The target is the bacterial autoinducer-2 (AI-2) modifying protein LsrG.

Target sequence: MFVVTVYLSIDPQQVASFRKTVLKHANNSLTKEEGCRRFDVSFDPDNDTRVLIYEQYDDRAAFDVHTASDHFKWFGDTAGPWIADKQLDTWELADGSLTQ

Starting antibody Fv, numbered sequentially along each chain: VH: QVQLQQSGGGLVQPGGSMKIFCAASGFTFKDYWMDWVRQSPEKGLEWVAEIEPYALDYETYYAESVKGRFTITRDDSKSRMSLQMNSLRAEDTGIYYCSGANYNEIYWGQGTTVTVSS VL: DIQLTQTPLSLPVSLGDQASISCRSSQSLPKGHIRGSLHWYLQKPGQSPKLLIYKVSNRESGVPDRFSGSGSGTDFTLKISSVEAEDLGVYFCSQGRDRLTFGGGTKLEIK

Modelled complex:
């Protein structure tokens, strides 16, 4: 499994709009991509301008499908102006998943 | 355990109005996409309307054949979905099913007959 | 909107025959989650549609092994290895990748 984590800082005036937009993006990723297995959006309970996205793909090629998608472009065009800071990291999920 | 219990329906004249209902139990209703699907001999199963879950801001979508005449609503506190049908036409006659789904599960109600006839 | 085209519309069989029903999508469908994937339903007279196969190839609980689903991308197939009387009815494919849509149905009936 190929894992992506994204830390975002959001313009405080746009947090409500970002919340709606990113959840639509999560839904599009989960429903339109063969290889998107997980797309979890979390907000810091003490600071709603801080967002964590945890993404899980079958492999790097599945992530490349995600980044080439129309919904990825739509998300970037729509929400991009509201993102003050972004840190994206990629990971390999350890063998022998213990989740059910 | 899971149940989508439908109510309402019946006979109505062309141009009339009717409201049908879908009551849910056994799952976290606010997290589900809710749909109306109708069935007629002429068209088979035809999607009518959808209302998105709470997380997607309850956005609504309609088939072109019903836009402007039908209104889908939900009340998550009562685990209930409704379809208000106005300006009814003979071609709206059919069995109306409610359906609920998330990423892991899909459920159907038992169906409610709507007959639009003089 | 994603269109689903089922063939045939009517499939007359004798009991014990193999049956094969095709569903073709106007766009590629994934298999990962219930929303977005291709499902198969059986509807018997006077009943609501009942889920038979979910996410292309997974049998719902209580569905006999004689039912199998296959396919990927835009082309999907439901097979019944040996038709029994309880299998008669109308079969539908569905998807929810964008808006929930259905195939036109295939009536499985006695010859």

The structures and binding effects described here, however plausible, are computed predictions and have not been measured.

With VH E105D, predicted binding stays about where it was. This position in CDR-H3 makes no steady contact with the target as either glutamate or aspartate. The edit keeps the negative charge and shortens the side chain by one carbon, a difference the interface has little way of sensing. The starting sequence remains the working design.

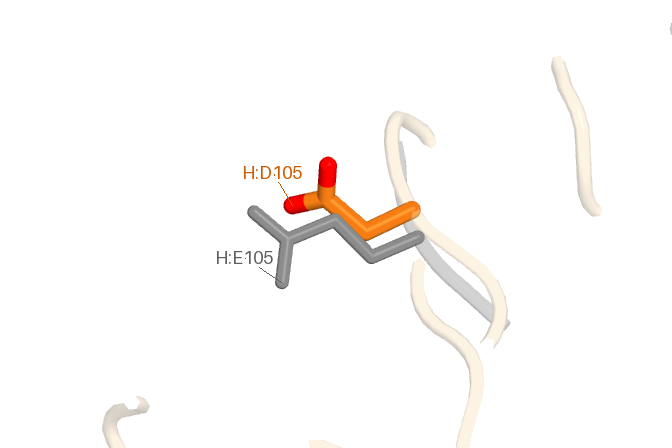
Close-up of VH E105D, with no target residue near enough to draw; in the close-ups, the old side chain is gray, the new one orange and the target's residues blue. Only one of the repeated predictions is pictured each time, with dashes for its possible hydrogen bonds; only those that persist from model to model count as bonds in the text.

The mutant with VL D98Y should bind far less tightly than the working design. D98, in CDR-L3, forms a salt bridge with target K32, a helix residue. Tyrosine removes the negative charge and puts a large ring in its place, and the mutant cannot be placed on the target with confidence. Either the lost charge or the added bulk could be responsible. D98 stays.

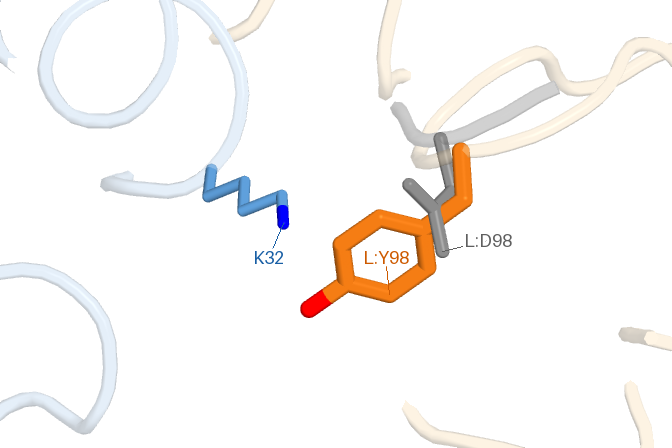
VL D98Y near target K32, with the mutant laid onto the earlier design's pose.

VH E59Q is expected to lower affinity for the target. E59, in CDR-H2, forms a salt bridge with K24 on a target helix. Glutamine is almost the same shape as glutamate and can still hydrogen bond, yet the mutant has no reliable binding position. With size held nearly constant, the likely cause is the missing charge. The edit is dropped.

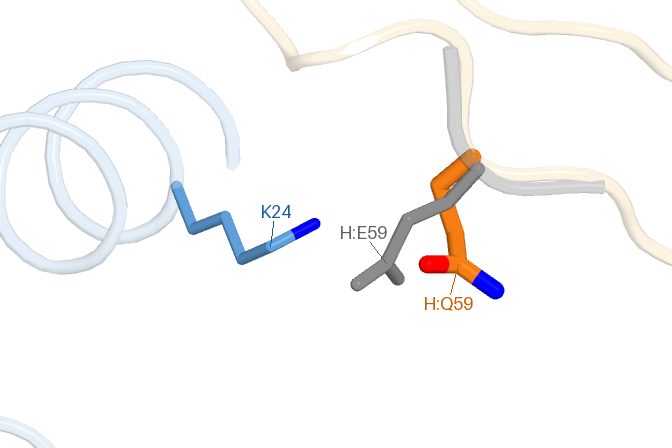
VH E59Q and target K24.

Against the working design, the VL H33R mutant is probably the stronger binder. H33, in CDR-L1, rests against target L30 and R37 and hydrogen bonds to the backbone of target C36 and R37. Arginine keeps these interactions. Elsewhere, VH E59 gains a salt bridge with target K20, and VL P30 loses contact with target E33.

The local contacts do not explain the gain, though a longer, more flexible hydrogen bond donor may reach the backbone groups with better geometry. VL H33R joins the working design.

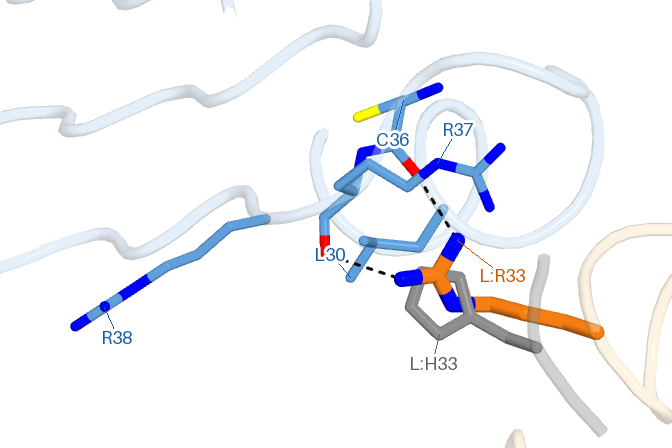
VL H33R among target L30, C36, R37 and R38.

For the VH L56Y mutant, predicted binding strength shrinks sharply. L56, in CDR-H2, lies against the target's helix residues L23 and N27. With tyrosine there, no dependable arrangement of the complex emerges. A plausible reading is that this spot suits the compact, branched shape of leucine and has trouble accommodating a long, rigid ring. Leucine is kept.

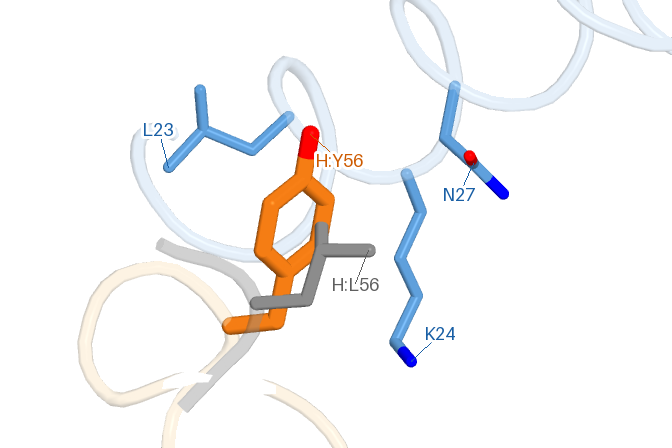
VH L56Y with target L23, K24 and N27.

With VL K31D, predicted binding goes down. K31, in CDR-L1, leans on target E34 in a loop and makes a backbone hydrogen bond with it. Aspartate gives up those contacts and sets a negative charge close to the negative E34, so repulsion is a natural explanation. The salt bridge between VH E59 and target K20 also disappears. The edit is not carried forward.

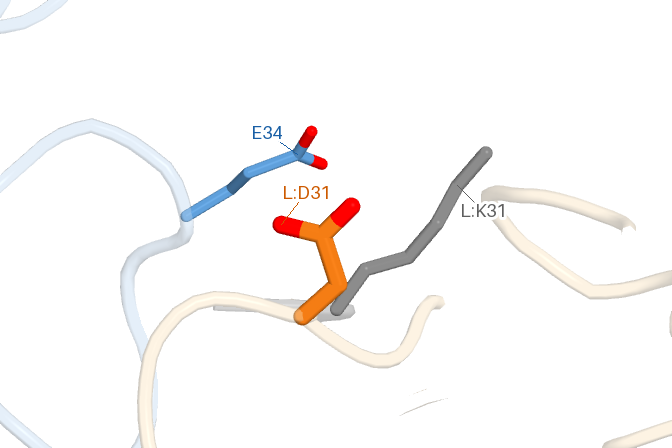
VL K31D beside target E34.

The mutant carrying VL P30W should hold the target much more weakly than the working design. P30, in CDR-L1, sits against target K32 and E34, where a helix gives way to a loop. Tryptophan leaves the placement of the antibody uncertain. Proline restricts its own backbone, so the edit may disturb the shape of CDR-L1 as well as crowd the interface. P30 stays.

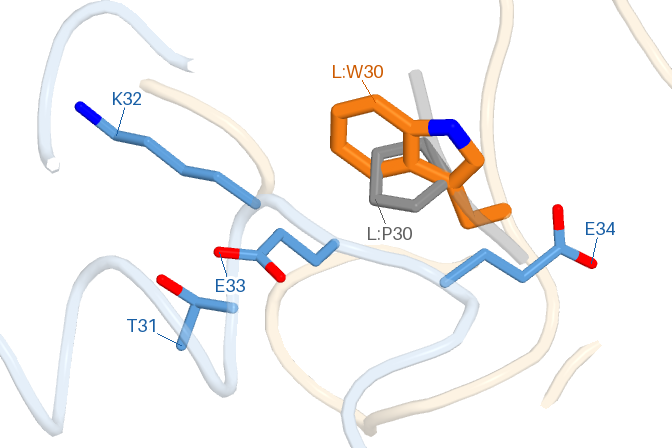
VL P30W with target T31, K32, E33 and E34.

VH E59W is expected to cut affinity severely. In the working design E59 pairs with target K20, and the tryptophan mutant yields no trustworthy model of the complex. Both glutamine and tryptophan remove the acid from a position facing the target's lysines, which suggests that the charge matters. The bulky ring may account for the heavier penalty here. E59 is retained.

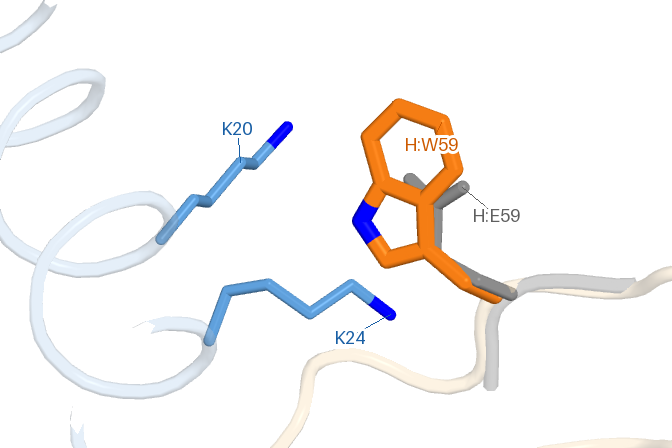
VH E59W near target K20 and K24.

Compared with the working design, the VL G36K mutant is probably a far weaker binder. G36, in CDR-L1, only grazes target T31, and with lysine the antibody finds no well-defined position. A residue can matter while making little contact: glycine fits tight spaces and allows backbone angles that other residues resist. Either property could be at work, and the glycine is kept.

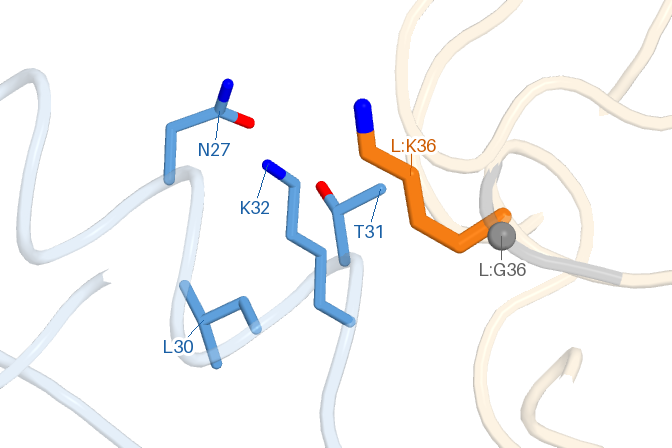
VL G36K with target N27, L30, T31 and K32, the mutant laid onto the earlier design's pose.

For the VL R33S mutant, the modelled strength of binding falls. Serine merely brushes target L30 and T31, giving up arginine's contact with R37 and its hydrogen bonds to the backbone of target C36 and R37.

The surrounding contacts rearrange. VL S28 gains a hydrogen bond to target E34, VL R35 gains one to target N27, and VL P30 moves from target K32 to T31. Meanwhile, VH L56 loses its contact with target N27, and VH Y103 loses its hydrogen bond to it. Since histidine and arginine both reach the target backbone and serine does not, reach seems important at this position. R33 remains.

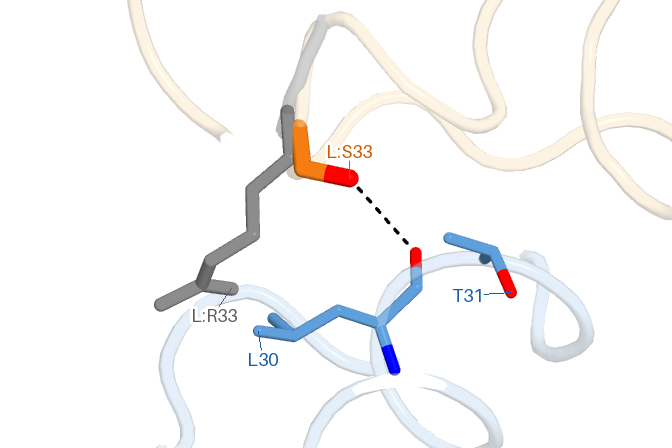
VL R33S with target L30 and T31, the old binder laid onto the new pose.

With VL D98N, predicted binding drops steeply. Asparagine is close to aspartate in size but is neutral, so it cannot keep the salt bridge with target K32, and the mutant has no convincing fit to the target. Bulk alone is therefore an unlikely explanation for the earlier tyrosine result. The simpler inference is that this position needs its negative charge, and D98 stays.

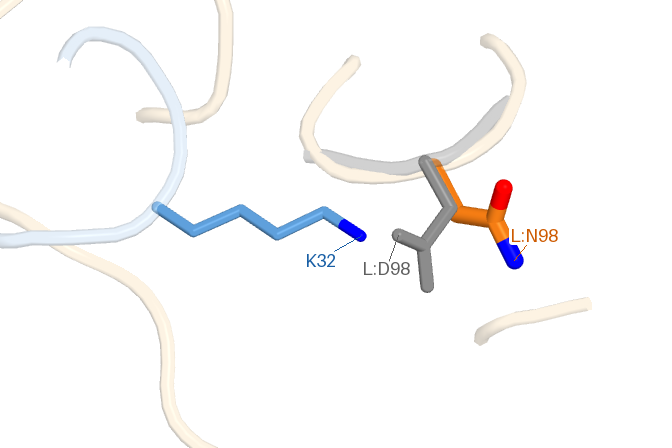
VL D98N near target K32, with the mutant laid onto the earlier design's pose.

The VH L56M mutant should bind less tightly than the working design. Methionine keeps leucine's contacts with target L23 and N27 and also reaches K24, while VH Y103 gains contact with target N27. The contacts alone do not account for the loss. Methionine is unbranched and more flexible, so it may fit less snugly or cost more to hold still. Taken with the tyrosine result, this points to a preference for leucine's shape, and L56 is kept.

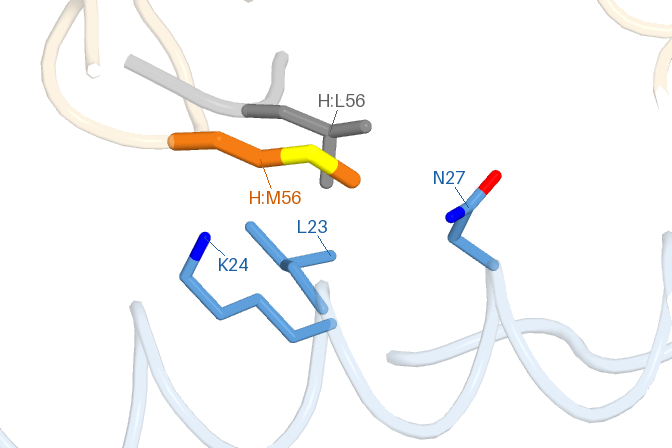
VH L56M against target L23, K24 and N27.

VL G32Y is expected to raise affinity for the target. G32, in CDR-L1, makes only glancing contact with target E34. Tyrosine lies against target G35, C36, R37 and D58 and hydrogen bonds with R37 and D58. Its broad ring and polar tip appear well suited to this patch of loop and strand, which glycine leaves unused.

Elsewhere, VH Y103 gains contact with target N27, VL S28 hydrogen bonds to target E34, and VL P30 trades target K32 for T31. VH L56 loses touch with target N27, and VH E59 loses its salt bridge with target K20. The edit is carried forward alongside VL H33R.

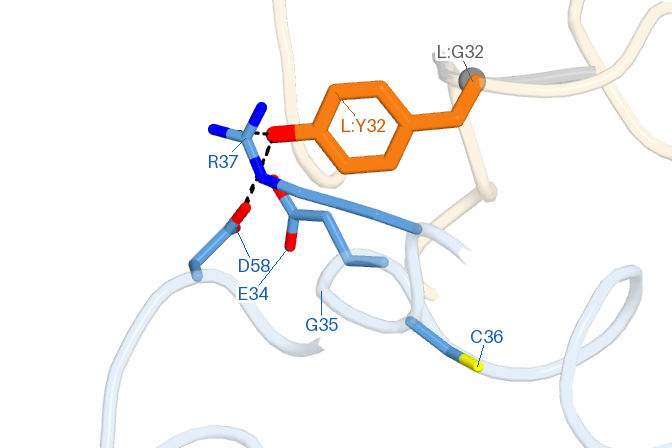
VL G32Y with target E34, G35, C36, R37 and D58, the old binder laid onto the new pose.

Relative to the working design, the VH A55Y mutant is probably the tighter binder. A55, in CDR-H2, scarcely reaches target L23, whereas tyrosine settles against it. Covering more of that nonpolar side chain is a likely source of the gain. In addition, the hydrogen bond from VH Y103 to target N27 switches to that residue's backbone, and VL R33 gains a hydrogen bond to target Q100.

The same residue is costly next door at VH 56, which shows how local the room for a ring can be. VH A55Y enters the working design.

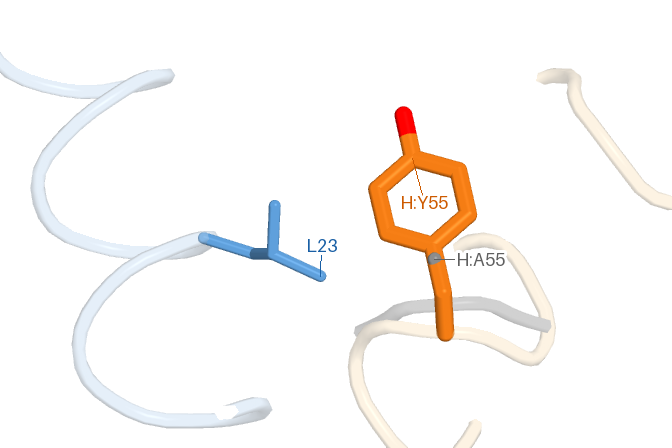
VH A55Y against target L23.

For the VL G36N mutant, predicted binding weakens greatly. Glycine lightly touches target T31, and asparagine adds only a faint contact with target L30, but the antibody as a whole shifts. VH E52 loses its salt bridge with target K24, VH L56 leaves target L23, and VH D57 no longer rests on target K20.

In the new position, VH D31 forms a salt bridge with target R19, VH Y54 meets target K20, and VH K30 comes close to the like-charged R19. With lysine and asparagine both costly, VL 36 seems to need glycine's small size or backbone freedom. G36 stays.

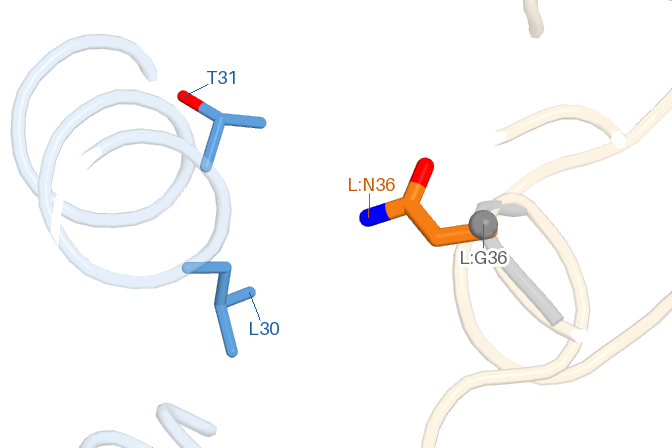
VL G36N with target L30 and T31, the old binder laid onto the new pose.

With VL P30I, predicted binding falls a long way. P30 now rests on target T31, while isoleucine makes no steady contact. The antibody shifts as it does with VL G36N: VH E52, L56 and D57 lose the same contacts, and the same new ones form at target R19 and K20. Isoleucine is nonpolar and much smaller than tryptophan, so the loss with both suggests that proline's role is to shape the loop. The edit is dropped.

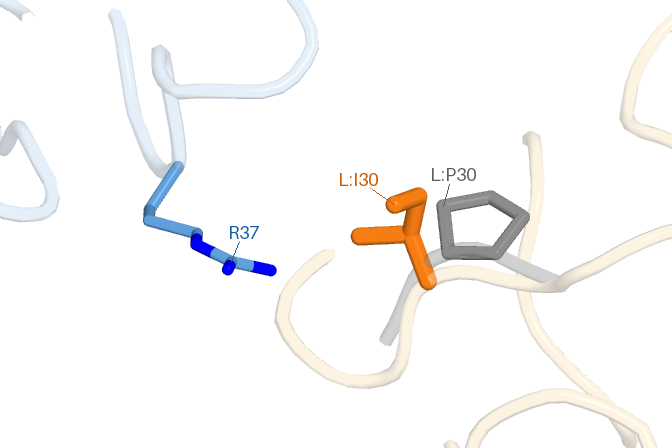
VL P30I and target R37, with the old binder laid onto the new pose.

The mutant with VL D98R should bind far more weakly than the working design. At this stage D98 only just touches target K32, and arginine makes no steady contact. The antibody again slips, exchanging the same CDR-H2 contacts for those at target R19 and K20. The faint contact of D98 does little to explain so large a loss. Still, tyrosine, asparagine and arginine all remove the acid near K32, so its charge may help hold the antibody in register even without a steady salt bridge. D98 is kept.

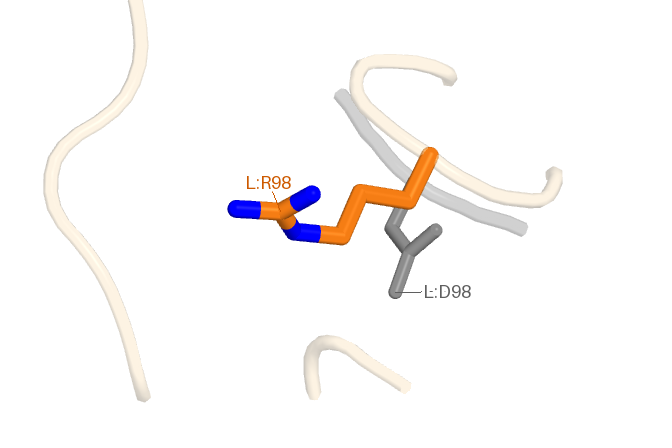
VL D98R, with the old binder laid onto the new pose and no target residue near enough to draw.

The best design overall combines VL H33R, VL G32Y and VH A55Y. It is predicted to bind far better than the starting antibody, and its interface is modelled with confidence.

Final sequence: VH: QVQLQQSGGGLVQPGGSMKIFCAASGFTFKDYWMDWVRQSPEKGLEWVAEIEPYYLDYETYYAESVKGRFTITRDDSKSRMSLQMNSLRAEDTGIYYCSGANYNEIYWGQGTTVTVSS VL: DIQLTQTPLSLPVSLGDQASISCRSSQSLPKYRIRGSLHWYLQKPGQSPKLLIYKVSNRESGVPDRFSGSGSGTDFTLKISSVEAEDLGVYFCSQGRDRLTFGGGTKLEIK

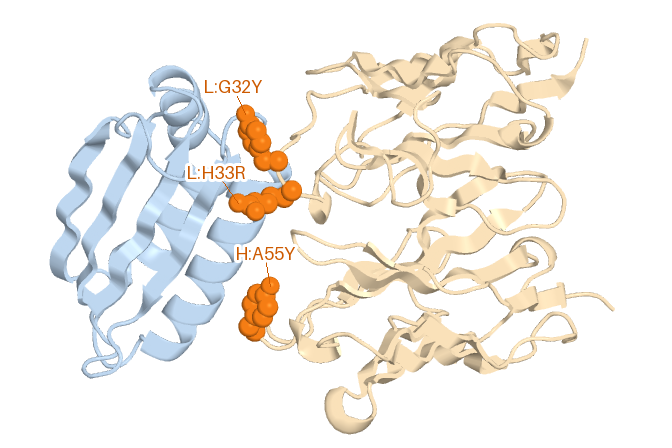
The whole final complex, with the target pale blue, the binder pale orange and the side chains that differ from the start shown as orange spheres.

On the target's helical surface, the predictions favor acidic side chains opposite the lysines. In the final model, VH D57 pairs with target K20, and VH E52 and E59 pair with target K24. An aspartate is also preferred at VL 98, near target K32. Target L23 is best served by nonpolar cover, from tyrosine at VH 55 and leucine at VH 56. VH W33, VH Y103 and VL R35 surround target N27, and VL R97 lies against target K32, although these residues are not tested by edits.

At the adjoining loops and strand, the predictions favor side chains with reach and the ability to hydrogen bond. Tyrosine at VL 32 spans target G35 to R37 and D58. Arginine at VL 33 contacts target L30 and bonds to the R37 backbone and to Q100, despite lying near the like-charged R38. Proline at VL 30 and glycine at VL 36 are worth preserving, probably for the shape they give CDR-L1.

The predictions argue against removing the acids at VH 59 and VL 98, placing an acid at VL 31 beside target E34, shortening VL 33 to serine, or exchanging VH L56 for tyrosine or methionine. They favor added bulk at VL 32 and VH 55, where small residues leave nearby target surface uncovered, but the losses at VL 36 show that a light contact does not always mean there is room to grow.